The target is a DNA-binding NarL/FixJ family response regulator from Actinomadura.

Target sequence: MNDVVRPPVTREPFSGLQREIMVLLAAGLTDAAVAARLRVSQRTVQRHVRRTMAQLDARTRFELGIRLAELCLV

Starting nanobody, numbered sequentially along the chain: QVQLVESGGGLVQAGGSLRLSCAASGLTFSYWWMGWFRQAPGKEREFVAAIGGDGSTEYADSVKGRFTISRDNSKNTQYLQMNSLKPEDTAVYYCAALRLIVDGGPSLTPYWGQGTQVTVSS

The two are predicted to dock like this:
């Protein structure tokens, strides 16, 4: 009984543009509103969202927000 | 301090309907995303439905067309209308909310209710 169950891979909190996109989307803003507020293209927002949702196995944006908060990524 | 209180759960026959409510206190409603998760014994927590501050909605595929989420900002309350209930919908239903915290920059704080049991019998 000497093996400890290893935790999942350690994750650093998101920072910069990625963090701002994730927080605003999880708070309920549309992709367009996030893009306008952050002065980036809507395509840039959508790319970040798609990648992050896949990484966190989230199928909806509310679910993404919950996972981001619970994993302390934002 | 934020509190979320669910109500409206109970026992219902398959094909029936229930309306869940989640009243929030201790918050100012304009910038909150709210929703529901459910968990059956021995299973992982499952997303059900959510509604954003702008009224946009999201639904799990398993409930689309049967469940409708809505909110009344004047009462700080969200509602989940559940129609055409199936035994597979049996679970504890949890209200959840994401608060945007602006001091020190945007961040998210999740809040959870204590849950309300929904049991659908055949």
């Amino acid at each position: 009984m000497n093996d400890v169950v290893r935790p999942p891979v350690t994750r650093e909190p998101f920072s910069g543009l990625q963090r701002e996109i994730m927080v605003l989307l999880a708070a309920g803003l549309t992709d367009a509103a996030v893009a306008a507020r952050l002065r980036v293209s809507q395509r840039t927002v959508q790319r970040h969202v798609r990648r992050t949702m896949a990484q966190l196995d989230a199928r909806t944006r509310f679910e993404l927000g919950i996972r981001l908060a619970e994993l302390c990524l934002v | 301090q934020v509190q979320l209180v669910e109500s409206g759960g109970g026992l219902v026959q398959a094909g029936g309907s229930l309306r869940l409510s989640c009243a929030a206190s201790g918050l100012t409603f304009s910038y909150w995303w709210m929703g529901w998760f459910r968990q059956a014994p021995g299973k992982e927590r499952e997303f059900v439905a959510a509604i954003g501050g702008d009224g946009s909605t999201e639904y799990a595929d398993s409930v689309k067309g049967r469940f409708t989420i809505s909110r009344d900002n004047s009462k700080n309350t969200q509602y989940l209308q559940m129609n055409s209930l199936k035994p597979e919908d049996t679970a504890v239903y949890y209200c959840a909310a994401l608060r945007l915290i602006v001091d020190g920059g945007p961040s998210l704080t999740p809040y959870w209710g204590q849950g309300t049991q929904v049991t659908v019998s055949s």

All structures and binding effects here are computed predictions, and none is an experimental measurement.

## Mutant 1: W33N and L98Q

With W33N and L98Q, would you predict a stronger or weaker binder than the starting design, our first baseline?

Result: Weaker. The binder's W33, in CDR1, lies against target A27, G28 and F62, while L98, in CDR3, meets target F62, G65 and I66. The mutant cannot be placed reliably. Polar amides probably suit this greasy patch poorly, though either swap could be responsible.

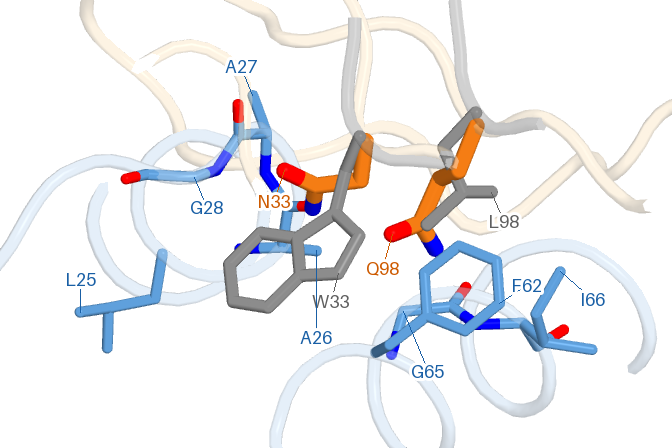
W33N and L98Q overlaid on the baseline pose near target A27, F62 and I66, with old side chains gray, new ones orange and target residues blue. Dashes in these pictures mark polar contacts in a single prediction; the text follows the consensus of the predictions, so the two can differ.

## Mutant 2: W33F and G53T

Do W33F and G53T help or hurt predicted binding?

Result: They help. The binder's F33 keeps the tryptophan's partners and adds target A26 and R61. In CDR2, G53 had no lasting contact, whereas T53 hydrogen-bonds to the target backbone at A27 and, through its own backbone, at G28. Either swap may supply the gain, and both enter the baseline.

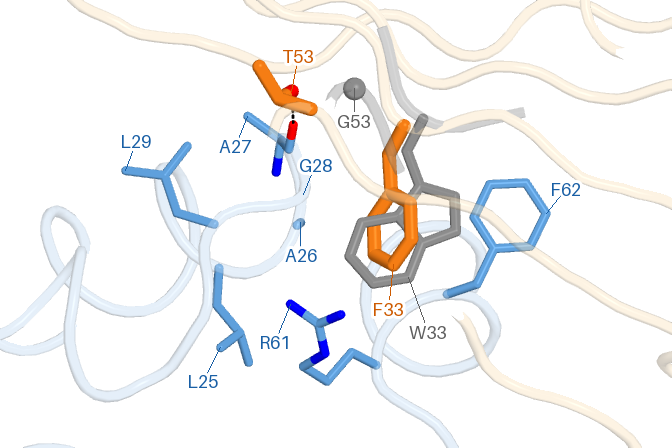
W33F and G53T beside target A26, A27, G28, R61 and F62.

## Mutant 3: L100K

Is L100K predicted to bind better, worse or the same as the baseline?

Result: Much worse. The binder's L100, in CDR3, rests on V23 and A27 of a target helix. With lysine, no dependable pose emerges, plausibly because these nonpolar residues offer a charge nothing to pair with.

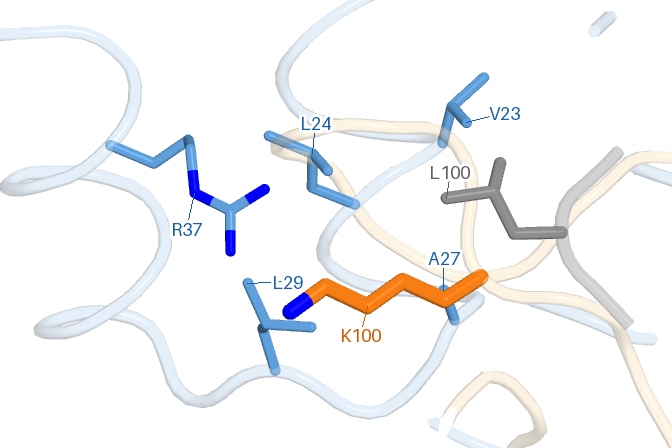
L100K overlaid on the baseline pose near target V23, L24 and A27.

## Mutant 4: P110F

Would you expect P110F to make a stronger or weaker binder?

Result: Much weaker, by prediction. The binder's P110, late in CDR3, touches only target A69. Phenylalanine leaves the pose uncertain, perhaps because its rigid ring is too bulky to settle against that helix.

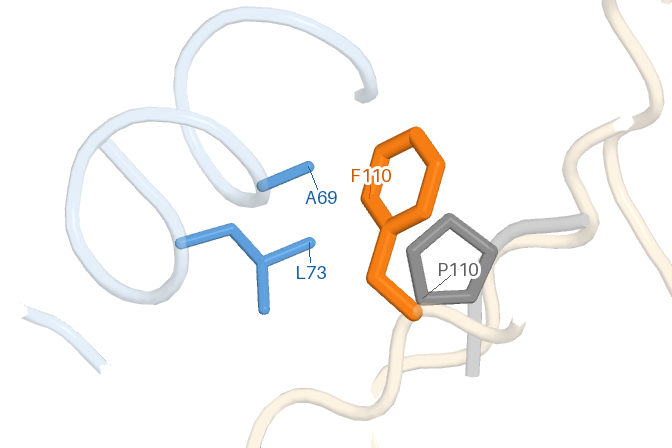
P110F near target A69 and L73.

## Mutant 5: P110L

Does P110L help or hurt modelled binding?

Result: It helps. The binder's L110 keeps proline's contact with target A69 and also reaches I66 and E70. Leucine seems long enough to span this helical face and flexible enough to fit where phenylalanine does not. The swap joins the baseline.

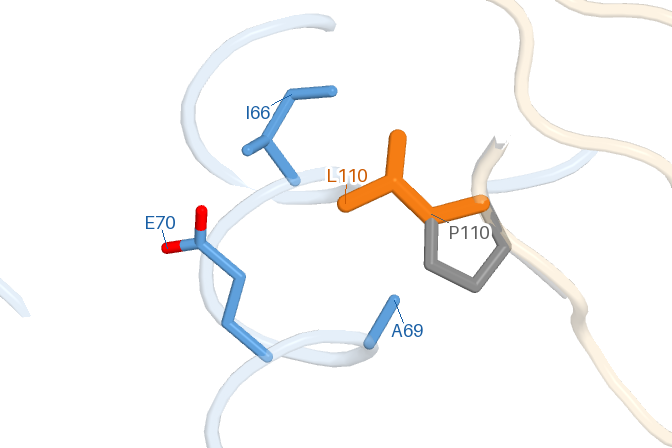
P110L against target I66, A69 and E70.

## Mutant 6: L100P

Is predicted binding with L100P better, worse or the same?

Result: Much worse. Leucine covers target V23 and A27, but the proline mutant has no convincing placement. Proline is shorter and constrains the backbone, so it may lose that reach or bend CDR3. Avoiding a charge is apparently not enough here.

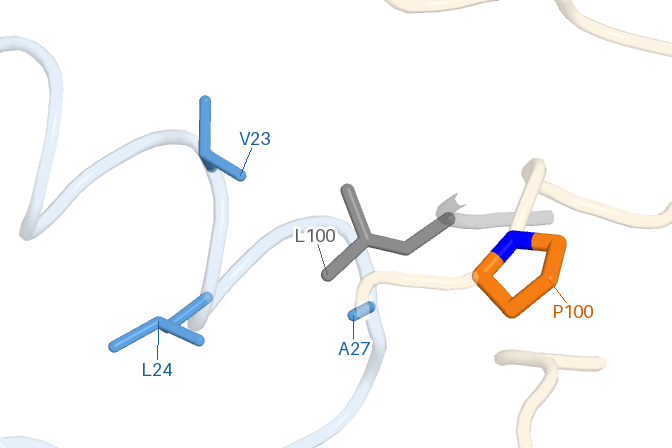
L100P overlaid on the baseline pose near target V23, L24 and A27.

## Mutant 7: E58I

If E58I is made, is the predicted binder stronger or weaker?

Result: Much weaker. The binder's E58, in CDR2, lies along target T60 and R61 and hydrogen-bonds to the backbone of R61 and F62. Isoleucine's side chain cannot accept those bonds, which may be why the pose becomes unreliable.

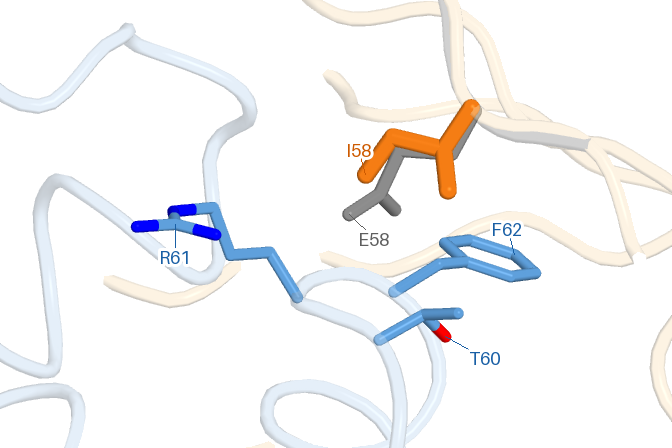
E58I overlaid on the baseline pose near target T60, R61 and F62.

## Mutant 8: F33L and D54T

Do F33L and D54T help or hurt computed binding?

Result: They hurt badly. The binder's F33 bridges target A26, A27 and G28 to R61 and F62, while D54, in CDR2, hydrogen-bonds to target T30, including its backbone. The mutant finds no trustworthy fit. Losing the flat ring, the carboxylate or both could explain this.

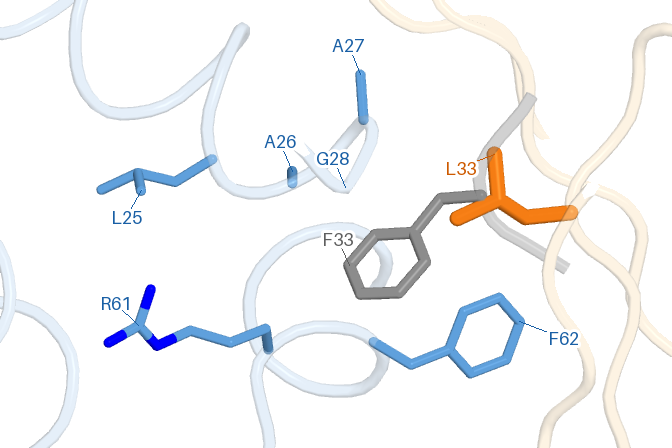
F33L among target A26, A27, G28, R61 and F62.

## Mutant 9: F33S and L98Q

With F33S and L98Q, is binding predicted to be better, worse or the same?

Result: Much worse. The binder's F33 and L98 both lean on target F62, and their polar replacements leave the complex unresolved. Serine is far smaller than the ring and glutamine less greasy than leucine, so the cover over F62 probably suffers. Neither swap can be singled out.

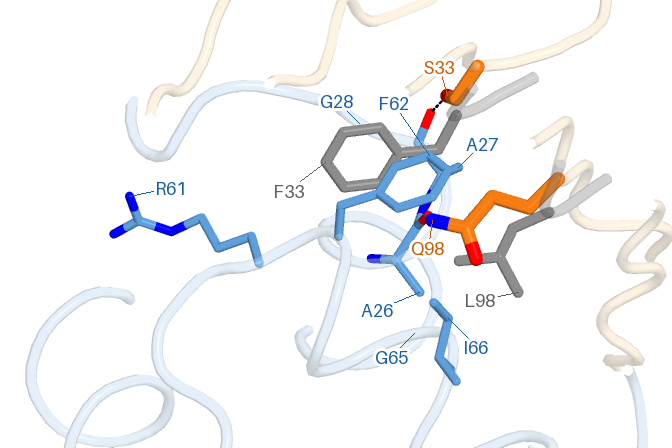
F33S and L98Q near target A27, F62, G65 and I66.

## Mutant 10: S56E and A96F

Would you predict a stronger or weaker binder from S56E and A96F?

Result: Much weaker. The binder's S56, in CDR2, only grazes target G28 and T30, while A96, at the base of CDR3, sits against target F62. No clear pose survives. A ring replacing a methyl group could crowd F62, although the new glutamate may also contribute.

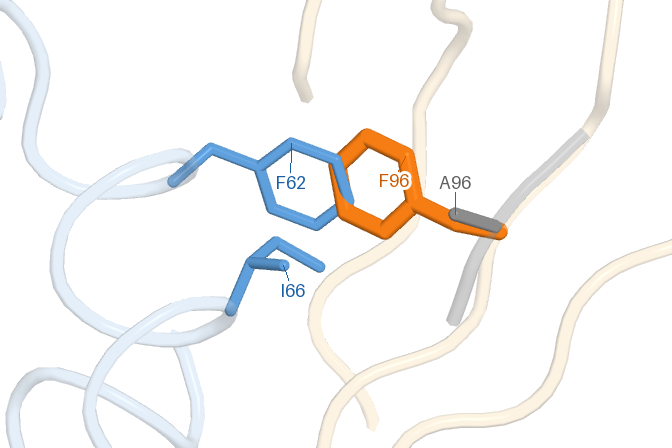
A96F overlaid on the baseline pose near target F62 and I66.

## Mutant 11: Y31L

Does Y31L help or hurt predicted binding?

Result: It hurts badly. In the current baseline, the binder's Y31, in CDR1, rests against target A27 and L29 and hydrogen-bonds to R37. Leucine holds no consistent contact. It is hydrophobic too, but tyrosine's reach and hydroxyl seem to matter here.

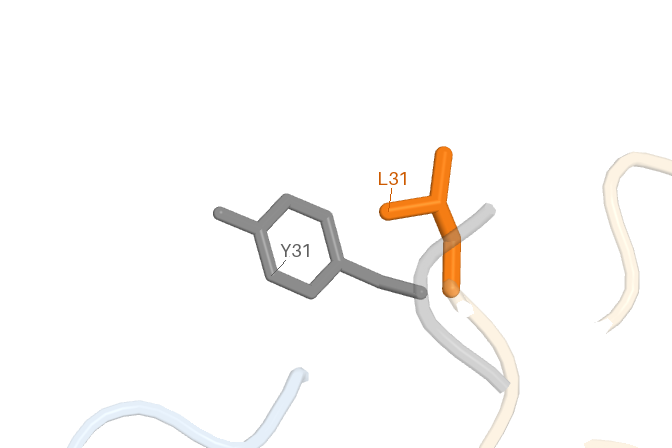
Y31L with the old binder overlaid on the new pose, and no target residue close enough to draw.

## Mutant 12: F29S

Is F29S modelled to bind better, worse or the same?

Result: Better. Neither phenylalanine nor serine at this CDR1 position of the binder stays in touch with the target, so contacts do not explain the gain. An effect on loop shape is only a guess. F29S is carried into the baseline.

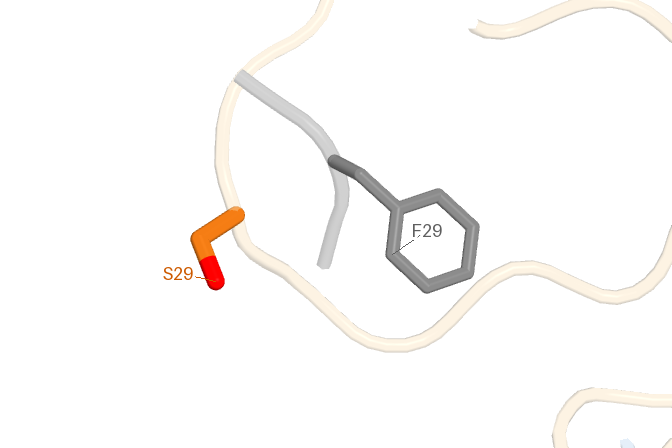
F29S with the old binder overlaid on the new pose, and no target residue within drawing range.

## Mutant 13: F33N and L98Q

If F33N and L98Q are made on this baseline, is the predicted binder stronger or weaker?

Result: Much weaker. The binder's F33 and L98 normally flank target F62, with L98 extending to G65 and I66. As in mutant 1, amides here leave the pose in doubt. The gains made since do not rescue the pair, which suggests this patch needs nonpolar cover.

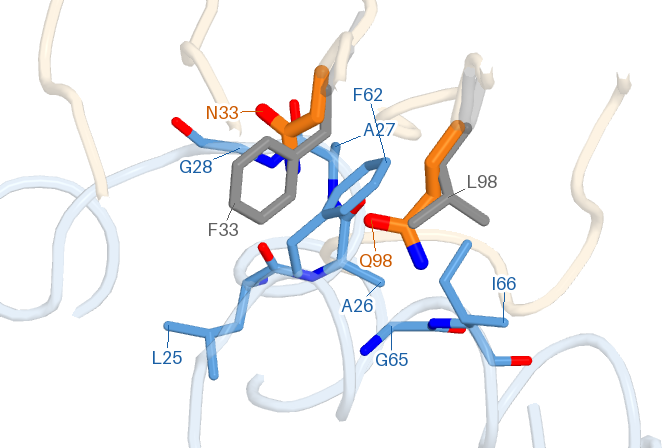
F33N and L98Q overlaid on the baseline pose near target A27, F62 and I66.

## Mutant 14: G104N

Does G104N help or hurt computed binding?

Result: Neither. This CDR3 position of the binder makes no persistent target contact as glycine or asparagine, so the amide presumably has little to gain or disturb. The baseline keeps G104.

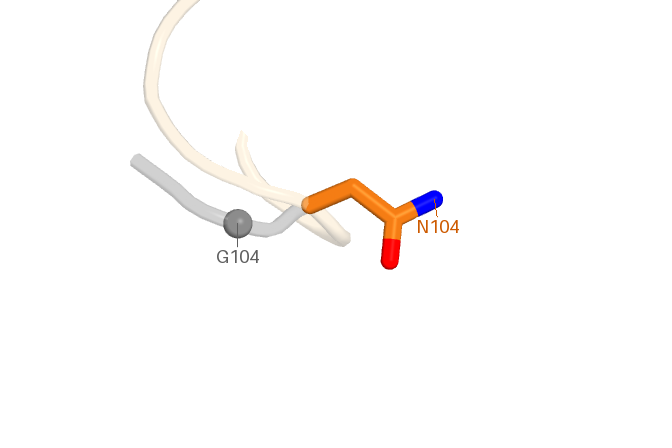
G104N, with no target residue near enough to show.

## Mutant 15: Y31N

Is Y31N predicted to bind better, worse or the same as the baseline?

Result: Worse. Asparagine gives up the tyrosine's contacts with target A27, L29 and R37, including the hydrogen bond to R37. The binder's T53 also trades its bond to the target's A27 backbone for one to G28. Asparagine can hydrogen-bond but, like leucine, is probably too short here.

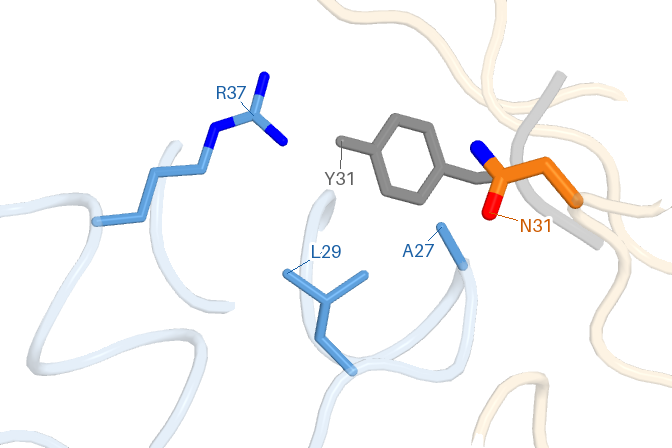
Y31N near target A27, L29 and R37.

## Mutant 16: L110V

Would you expect L110V to give a stronger or weaker binder?

Result: Weaker, by prediction. The binder's V110 retains target A69 but loses I66 and E70, and a new contact between binder T53 and target G28 does not compensate. Like proline, valine appears too short to span the site.

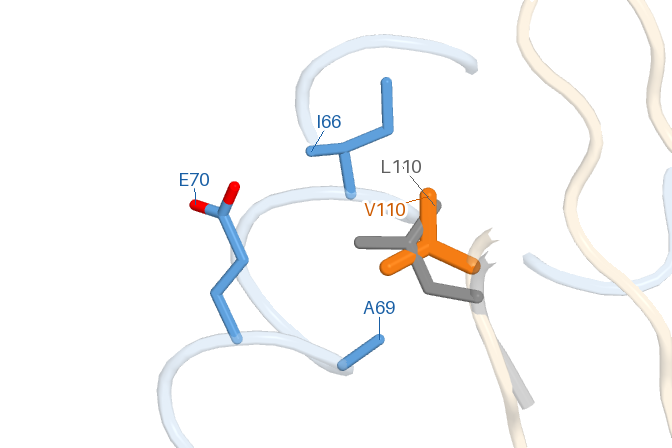
L110V beside target I66, A69 and E70.

## Mutant 17: E58L

Does E58L help or hurt predicted binding?

Result: It hurts badly. The binder shifts to a different pose, where L58 touches target F62 but loses T60, R61 and the backbone hydrogen bonds. Together with E58I, this suggests that hydrophobic contact cannot replace glutamate's polar anchoring.

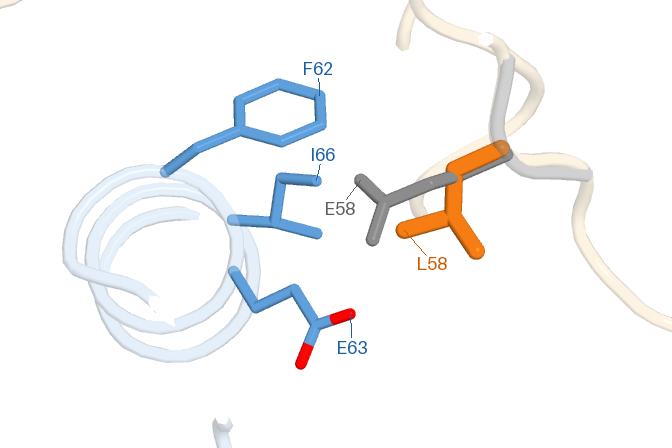
E58L with the old binder overlaid on the new pose, near target F62, E63 and I66.

## What the predictions favor

The best design is mutant 12, carrying F29S, W33F, G53T and P110L. It is predicted to bind far better than the start, with moderate confidence in its interface.

Final sequence: QVQLVESGGGLVQAGGSLRLSCAASGLTSSYWFMGWFRQAPGKEREFVAAIGTDGSTEYADSVKGRFTISRDNSKNTQYLQMNSLKPEDTAVYYCAALRLIVDGGPSLTLYWGQGTQVTVSS

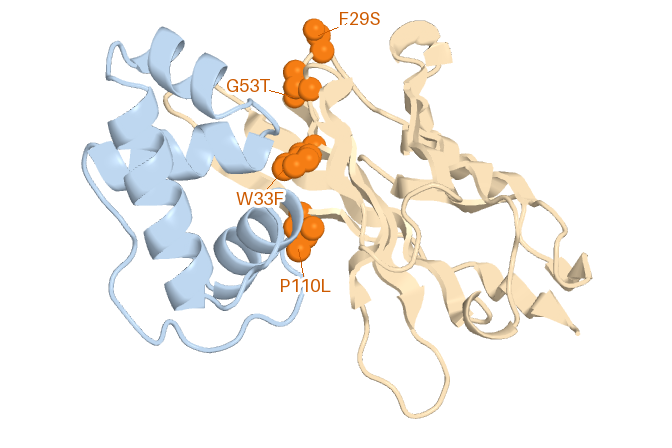
The whole final complex, with the target pale blue, the binder pale orange and the changed side chains as orange spheres.

The predictions favor nonpolar cover around target F62 and I66, supplied by binder F33, A50, A96 and L98 and by framework F37 and F47. Paired swaps suggest keeping 33 aromatic, 96 small and 98 hydrophobic. Leucine suits binder position 100, against target V23 and A27, and position 110, against I66, A69 and E70.

Polar contacts border this patch. Binder E58 and T53 hydrogen-bond to the target backbone, and Y31 reaches target R37. Binder R45, never varied, forms a salt bridge with target E70.

The predictions argue against aliphatic replacements for the binder's E58, shorter side chains at 31, lysine or proline at 100, and anything much shorter or bulkier than leucine at 110.